Side-chain replacements in a nanobody against an invasion associated locus B family protein

The target is an invasion associated locus B family protein from Pseudomonadota: MTMDIKKRTISIARNALPVLALAIGLNAATSAAQEVSLPGGANSLQEVHGDWVVTCAISGEGAQAAKSCSMSQEQQDGNSRQRIIAVEIQPSPEGDRATLVLPFGLSLAAGAKLQIDDGAPGQALSFRTCLPGGCIISTTFDEEMREALRSGAELKVHATADGGRETVFAISLRGFGGALNRTAELAG

The starting binder is a nanobody, numbered sequentially along its chain: QVQLQESGGGLVQAGGSLRLSCAASGQTFSIKTVGWFRQAPGKEREFVALIRWSGGDSYYADSVQGRFTISRDNAETTVYLQMNSLKPEDTAVYYCAASTTDDGVLMMWYKYWGQGTQVTVSS

Structure prediction before any mutation:
Amino acid sequence: MTMDIKKRTISIARNALPVLALAIGLNAATSAAQEVSLPGGANSLQEVHGDWVVTCAISGEGAQAAKSCSMSQEQQDGNSRQRIIAVEIQPSPEGDRATLVLPFGLSLAAGAKLQIDDGAPGQALSFRTCLPGGCIISTTFDEEMREALRSGAELKVHATADGGRETVFAISLRGFGGALNRTAELAG
Amino acid sequence: QVQLQESGGGLVQAGGSLRLSCAASGQTFSIKTVGWFRQAPGKEREFVALIRWSGGDSYYADSVQGRFTISRDNAETTVYLQMNSLKPEDTAVYYCAASTTDDGVLMMWYKYWGQGTQVTVSS
């Protein structure tokens, strides 16, 4: 930033006072970079919407600062306290990216099918891999699926145990629509 | 409390290589997993790779499998991401993250995050 051209520019004859259109040393040239923020200037936020949790966090500084938001649900067995199923969703205009984590002991070849309430089950989704935290399915919810989830009560995940027995995991959709709207708004 | 600091980002031509570092400090004995995530402008943050603190097992996103290698210095609390055969699509801010309770690809499982380092791959 160059402060002093004609002195004074400031200290110069009256006609030079103009310091040119340089005028106010206020560099009003705002970069196009939008300031990344969360309500109240917080660096992170967590909100409960029914059975869903909306989570946002700001990472990085300056031009590398970025906001990441998602909505999630995790269920544990009441006796063993082990995770039964987890789901994390990142909504976007191009579709909602969803990652499901299912327990071990399932037939990976059979995949899993999603069903909203008593509707028709969808096509089988393939497992991507298993990590120590569970076996992973990644998918994207299109607009039709999104609308069905907003109006539904339960998302049922149909899987097959390794021994062939059918197993169903129920994900509550209580608060799903509110969480979805809020996550998209906070990300925005 | 764990603190993470990334370094090693920069500008590189397509086909080139970069090595990112993530230095962990604080209560590093509590770390179970360190992951790398990336976020391009206007896009969602996405998983890149993870390594388990104990044992060194690793897992990669499909988009980087075979090109990126995550590793850990046995004597230090530093995790590396070697990025080879870089493509313009790899351009993003890369974030190091650590989990103290679980391991996997879900961002909600990572409690600590670094500041990010910019990687730019030119055509």
């Amino acid at each position: 930033m160059t402060m002093d051209i004609k002195k004074r520019t400031i200290s110069i004859a009256r006609n030079a006072l103009p310091v040119l259109a340089l005028a106010i040393g206020l560099n009003a040239a705002t970069s196009a970079a939008q300031e990344v923020s969360l309500p109240g200037g917080a660096n992170s936020l967590q909100e409960v919407h029914g059975d869903w949790v909306v989570t946002c966090a700001i990472s990085g500084e300056g031009a590398q600062a970025a906001k990441s938001c998602s909505m999630s649900q995790e269920q544990q067995d009441g006796n063993s306290r082990q995770r039964i199923i987890a789901v994390e969703i990142q909504p976007s205009p191009e579709g909602d990216r969803a990652t499901l984590v299912l327990p071990f002991g399932l037939s990976l070849a059979a995949g899993a099918k999603l069903q909203i309430d008593d509707g028709a089950p969808g096509q089988a989704l393939s497992f991507r891999t298993c990590l120590p935290g569970g076996c992973i399915i990644s998918t994207t919810f299109d607009e039709e699926m999104r609308e069905a989830l907003r109006s539904g009560a339960e998302l049922k995940v149909h899987a097959t145990a390794d021994g062939g027995r059918e197993t169903v995991f129920a994900i509550s959709l209580r608060g799903f629509g509110g969480a979805l709207n809020r996550t998209a708004e906070l990300a925005g | 409390q764990v603190q993470l600091q990334e370094s090693g980002g920069g500008l590189v031509q397509a086909g080139g290589s970069l090595r990112l570092s993530c230095a962990a400090s604080g209560q590093t004995f509590s770390i179970k997993t360190v992951g790398w995530f990336r976020q391009a402008p206007g896009k969602e943050r996405e998983f890149v790779a993870l390594i388990r603190w104990s044992g060194g097992d690793s897992y990669y996103a499909d988009s980087v499998q075979g090109r990126f290698t995550i590793s850990r210095d046995n004597a230090e609390t530093t995790v590396y991401l070697q990025m080879n055969s870089l493509k313009p699509e790899d351009t993003a801010v890369y974030y190091c993250a650590a989990s103290t309770t679980d391991d996997g690809v879900l961002m909600m499982w990572y409690k600590y995050w670094g500041q990010g380092t910019q990687v730019t791959v030119s055509s």

All structures and binding effects described here are computed predictions that await testing at the bench.

The first variant combines G to A at position 104 with M to R at position 108, both in the binder's CDR3, and is predicted to be deleterious. Originally, G104 grazes target L131, while M108 lies against target S72 and E74 and hydrogen bonds through its backbone to target E88. The variant cannot be placed reliably on the target, and neither replacement can be singled out. The starting design remains the running best.

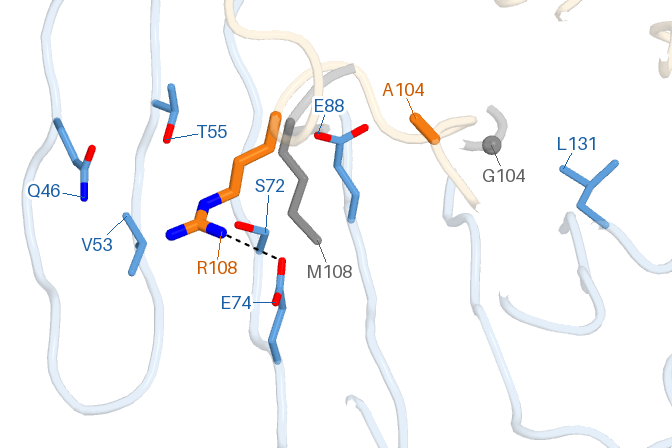
G to A at position 104 and M to R at position 108 near target S72, E74, E88 and L131, with old side chains gray, new ones orange and target residues blue. Each close-up shows one of several predicted models, with close polar atoms joined by dashes; the text follows the consensus of the predictions, so the two can differ.

L to G at position 50, in CDR2, makes the nanobody less likely to bind, by the model. L50 only brushes target L131, yet without it no dependable complex emerges. Glycine may remove hydrophobic support or loosen the local backbone, and leucine is retained.

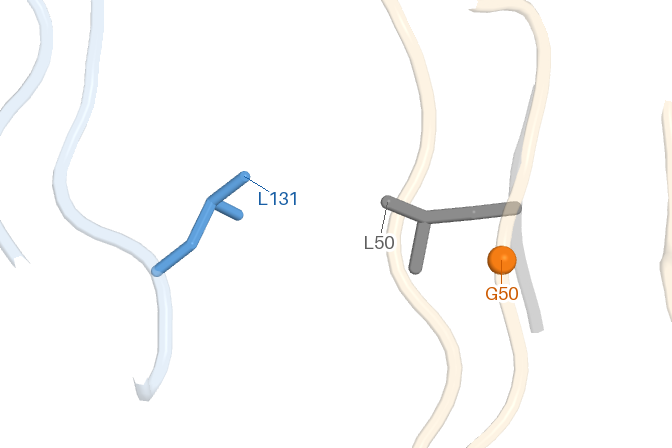
L to G at position 50, beside target L131.

R to V at position 52, also in CDR2, is predicted to be beneficial. Both residues rest against target P132, but compact, nonpolar valine plausibly suits the proline ring better than a long, charged arginine. Binder L50 now packs against target L131, binder Q39 meets target A66, and the backbones of binder D103 and target G133 form a hydrogen bond, although binder E44 leaves target Q90. This variant becomes the running best.

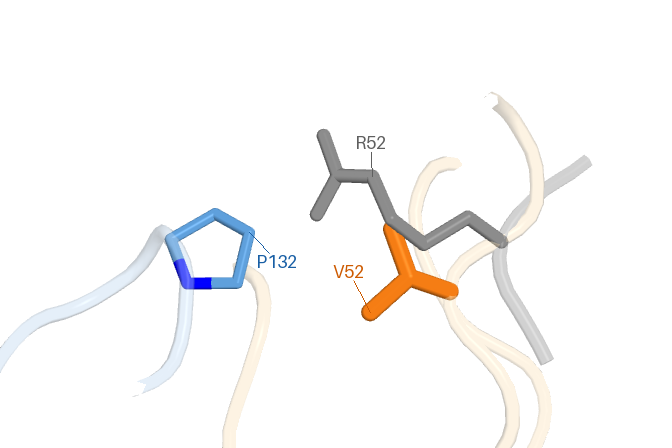
R to V at position 52, beside target P132.

For S to A at position 58, the prediction is neutral. Neither residue at this CDR2 site holds a steady contact with the target. Elsewhere, binder M107 gains packing against target E88 and binder R45 loses a hydrogen bond to the backbone of target A66. The replacement is not carried forward.

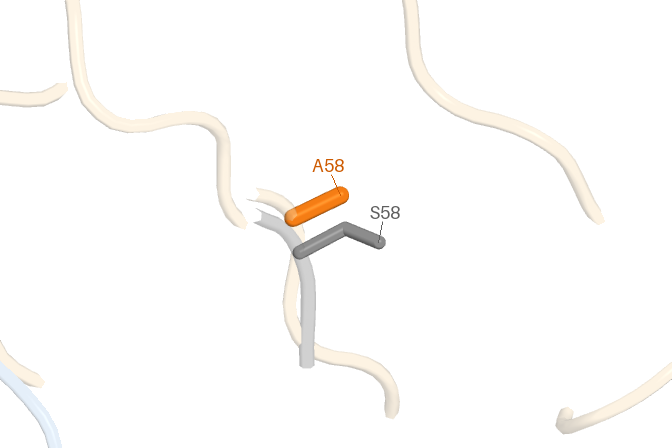
S to A at position 58, with no target residue close enough to draw.

M to L at position 108 is predicted to be deleterious. The backbone hydrogen bond to target E88 survives, but leucine packs against E88 instead of target S72 and E74. The longer, unbranched methionine appears to reach a surface that leucine cannot, and it stays in the design.

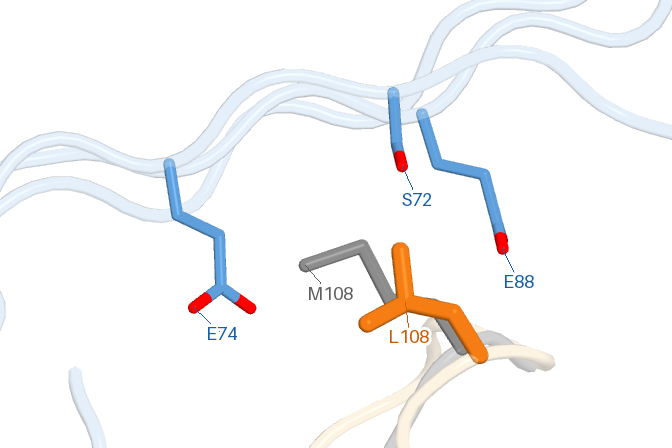
M to L at position 108, with target S72, E74 and E88.

Pairing S to A at position 58 with D to A at position 102 is predicted to be neutral. Position 58 remains without a steady partner. In CDR3, alanine gives up the salt bridge from D102 to target R83, but also removes a negative charge near target E74, so the two effects may cancel. Binder Q39 also loses its packing against target A66. The running best is unchanged.

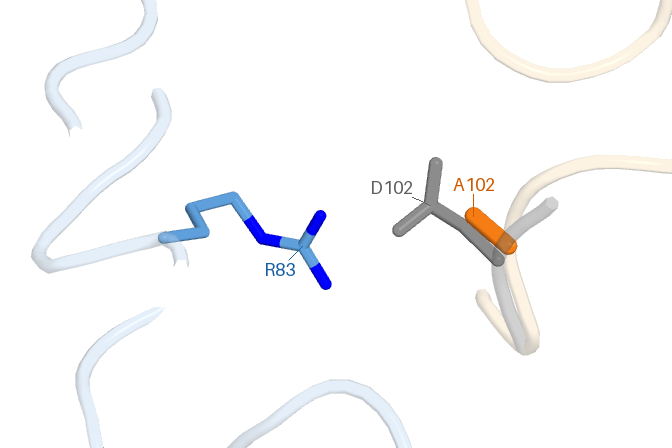
D to A at position 102, with target R83.

With L to V at position 50 and V to L at position 105, the nanobody is much less likely to bind, by the model. Beforehand, L50 touches target L131 and V105, in CDR3, touches target I136; afterwards, no reliable arrangement is found. Both replacements preserve hydrophobicity, which suggests that size and branching matter at one or both sites. Neither is kept.

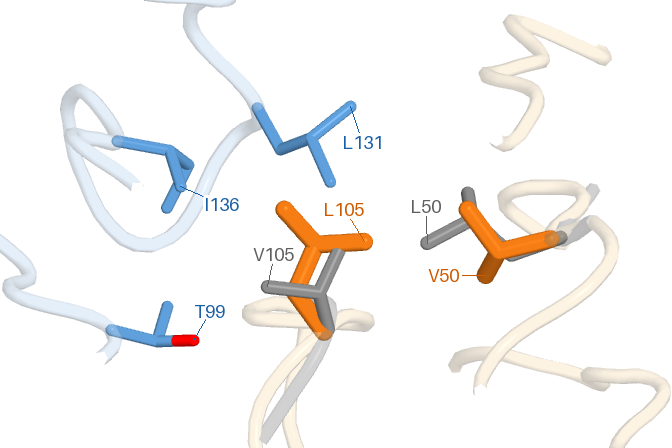
L to V at position 50 and V to L at position 105, with target T99, L131 and I136.

M to W at position 107 is predicted to be strongly deleterious. This CDR3 methionine lies against target Q90 while its backbone hydrogen bonds to target E88. The tryptophan variant yields no trustworthy complex, perhaps because the rigid indole cannot fit while that backbone stays in place, and it is set aside.

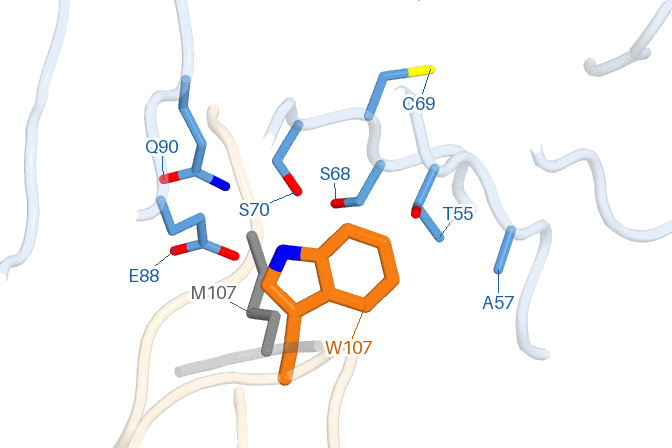
M to W at position 107, with target residues including S68, E88 and Q90.

Y to D at position 59, in CDR2, makes binding more likely, by the model. Aspartate preserves the tyrosine's contacts with target R128, T129 and L131 and adds a salt bridge to R128, which loses its pairing with binder D62. Binder D103 also gains a hydrogen bond to the backbone of target G133. Position 59 may be the better place from which to complement the arginine's charge. D59 joins V52 in the running best.

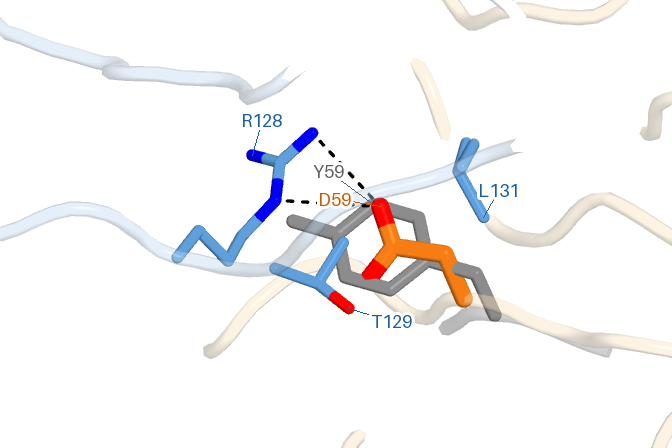
Y to D at position 59, with target R128, T129 and L131.

V to I at position 105 is predicted to be strongly deleterious. Either residue contacts target I136, but the surroundings shift: binder D59 loses target L131, and binder D103 loses its hydrogen bond to target G133. Target R128 gains a hydrogen bond from the backbone of binder Y60 and a salt bridge with binder D62. In this setting, the extra carbon may displace neighboring loops. The running best keeps valine.

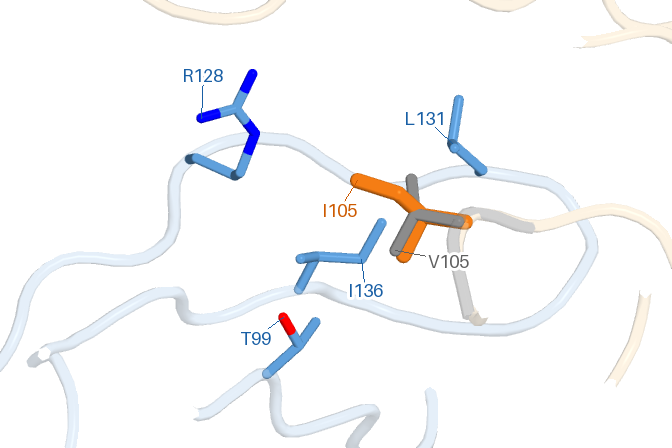
V to I at position 105, with target T99, R128, L131 and I136.

On the current running best, S to A at position 58 is predicted to be deleterious. Serine now lightly touches target L131, whereas alanine has no steady partner, and binder M108 loses contact with target E74. These small differences do not clearly explain the result. Serine stays.

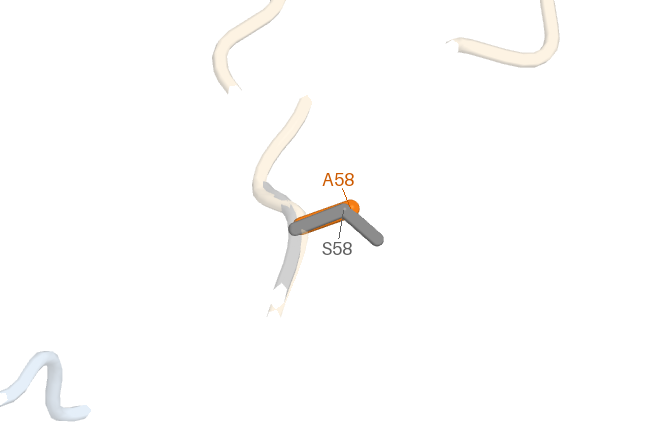
S to A at position 58, shown without target residues.

Combining S to A at position 58 with K to Q at position 111 leaves the nanobody much less likely to bind, by the model. The light touch on target L131 again disappears, as does the salt bridge between binder D102 and target R83. Position 111, in CDR3, has no steady target contact before or after, so any contribution from it is probably indirect. The pair is dropped.

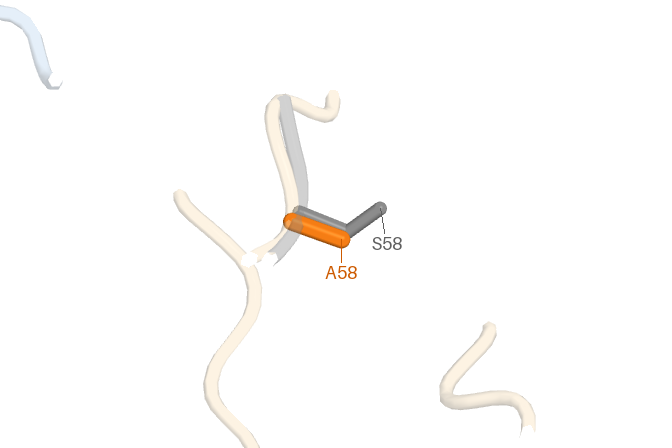
S to A at position 58, with no target residue in drawing range.

D to T at position 103 is predicted to be deleterious. Aspartate sits against target P132 and hydrogen bonds to the backbone of target G133, while threonine merely packs against G133. Binder D102 picks up P132 but loses its salt bridge to target R83, and binder D59 leaves target L131. The lost polar contacts may account for the cost, and D103 is retained.

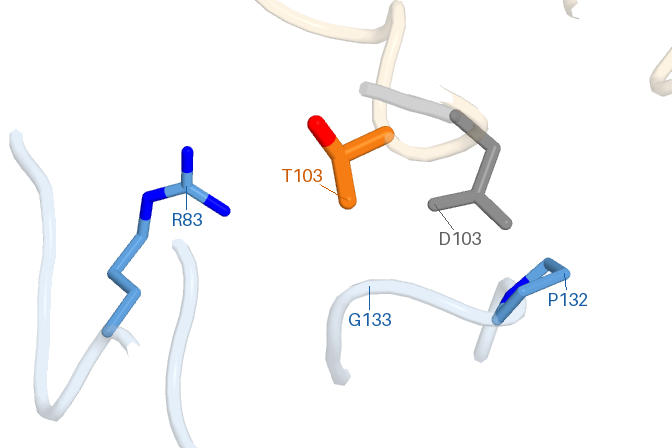
D to T at position 103, with target R83, P132 and G133.

A strongly deleterious effect is predicted for T to S at position 100 together with V to I at position 105. Neither residue at position 100 steadily engages the target. Isoleucine again keeps the contact with target I136, while binder D59 loses target L131 and the backbone of binder Y60 bonds to target R128. The result resembles that of isoleucine alone, and the running best stands.

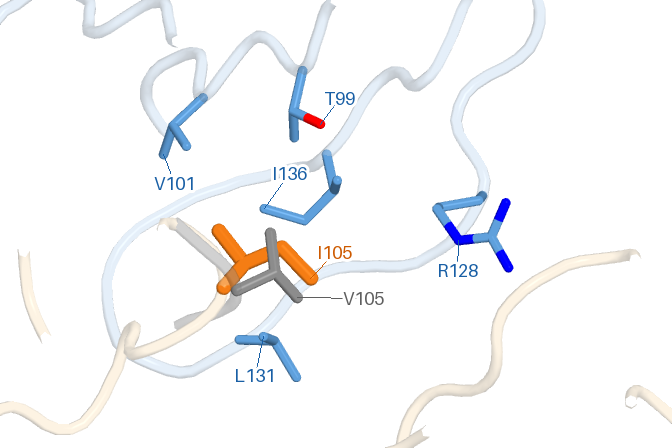
V to I at position 105, with target T99, V101, R128, L131 and I136.

D to Y at position 103 with V to W at position 105 makes binding far less likely, by the model. The original residues contact target P132, G133 and I136, whereas the variant has no credible placement. Large aromatic rings may overcrowd this patch, although their effects cannot be separated. Both are discarded.

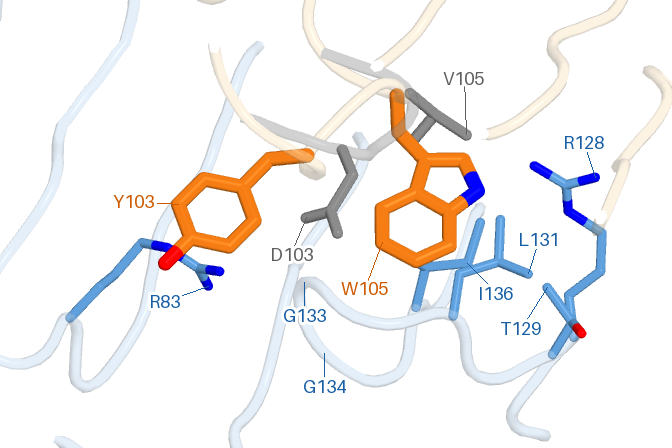
D to Y at position 103 and V to W at position 105, with target residues including R83, L131, G133 and I136.

M to Y at position 107 is predicted to be strongly deleterious. The backbone hydrogen bond to target E88 persists, but the side chain exchanges target Q90 for target S68, and binder D59 loses target L131. Together with the tryptophan variant, this suggests that the site suits a slender, flexible chain better than a ring. Methionine remains.

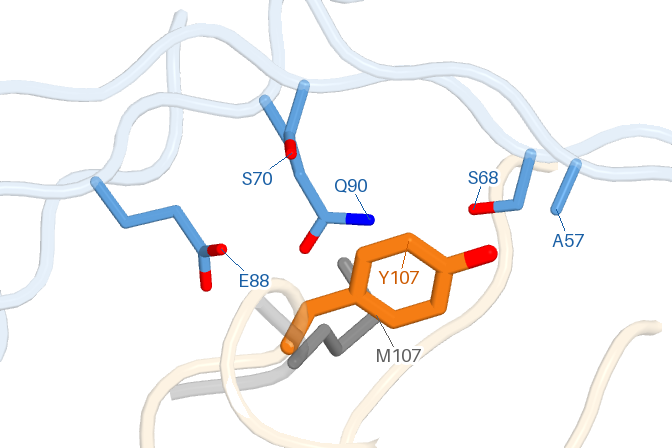
M to Y at position 107, with target A57, S68, S70, E88 and Q90.

V to I at position 105 with W to D at position 109 is predicted to be beneficial. Where valine contacts target I136, isoleucine now also reaches target V101, L131, G133 and G134. W109 lies against target R83 and V101, whereas D109 forms a salt bridge with R83, which binder D102 relinquishes. Binder D103 moves from target P132 to R83, close to the like charge of target E74, and binder D59 loses L131. Because isoleucine alone fares so poorly on the same background, removing the indole plausibly gives it room beside V101. D109 is not tested alone, and both replacements enter the running best.

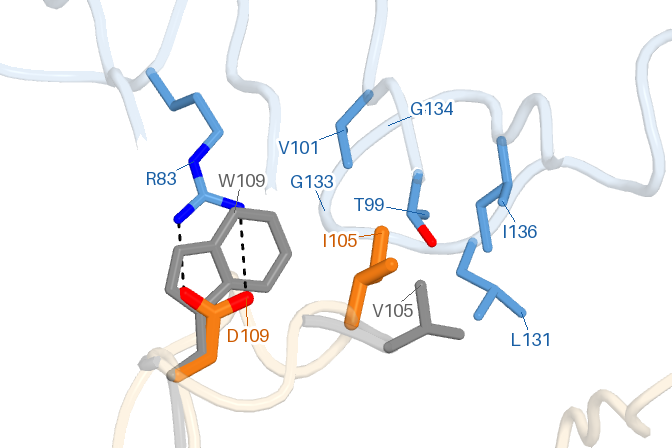
V to I at position 105 and W to D at position 109, with target residues including R83, V101, L131 and I136.

L to W at position 50 with D to Q at position 102 is predicted to be strongly deleterious. Position 50 still contacts target L131, and position 102 keeps a backbone hydrogen bond with target G133. The contacts therefore do not explain the result, and neither replacement is adopted.

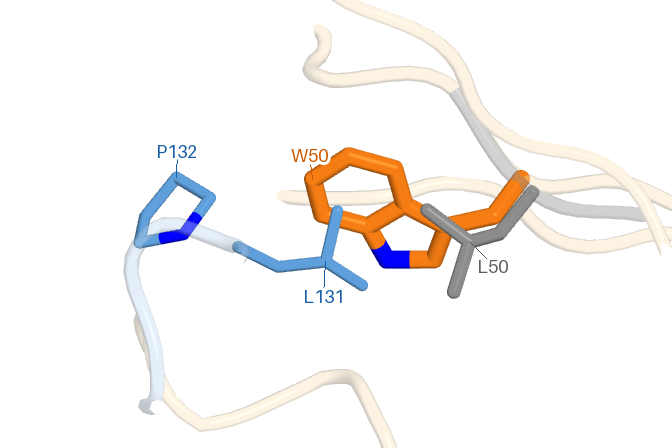
L to W at position 50, with target L131 and P132.

The best design overall carries V52, D59, I105 and D109 and is, by the model, far more likely to bind than the starting nanobody: QVQLQESGGGLVQAGGSLRLSCAASGQTFSIKTVGWFRQAPGKEREFVALIVWSGGDSDYADSVQGRFTISRDNAETTVYLQMNSLKPEDTAVYYCAASTTDDGILMMDYKYWGQGTQVTVSS

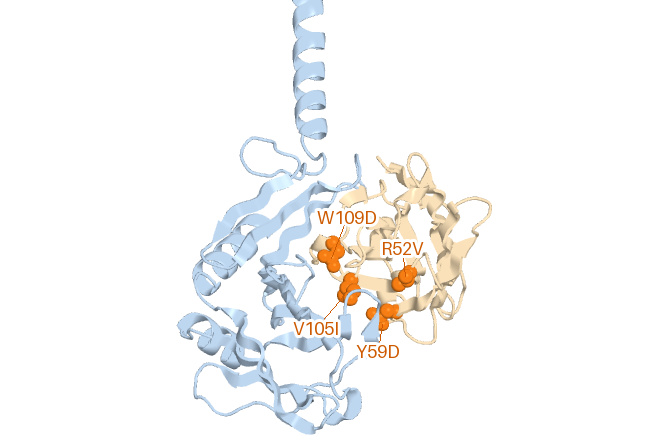
The whole final complex, with the target pale blue, the binder pale orange and side chains that differ from the start as orange spheres.

The predictions favor a binder whose CDR3 presents closely fitted, nonaromatic hydrophobic side chains. Binder I105 covers the target patch around V101, L131 and I136, binder L106 meets target E88, T99 and V101, and methionines at 107 and 108 hold their backbones against E88. In CDR2, L50 and V52 suit target L131 and P132, while aspartates at binder positions 59 and 109 pair with target R128 and R83. The binder's framework residues Q39, R45, E46 and Y95 add polar contacts, although none is varied here.

The predictions disfavor aromatic rings at binder position 107, leucine at 108, glycine at 50 and threonine at 103. They also disfavor enlarging position 105 while W109 remains: isoleucine is favored there only alongside D109, so these two positions are best chosen together.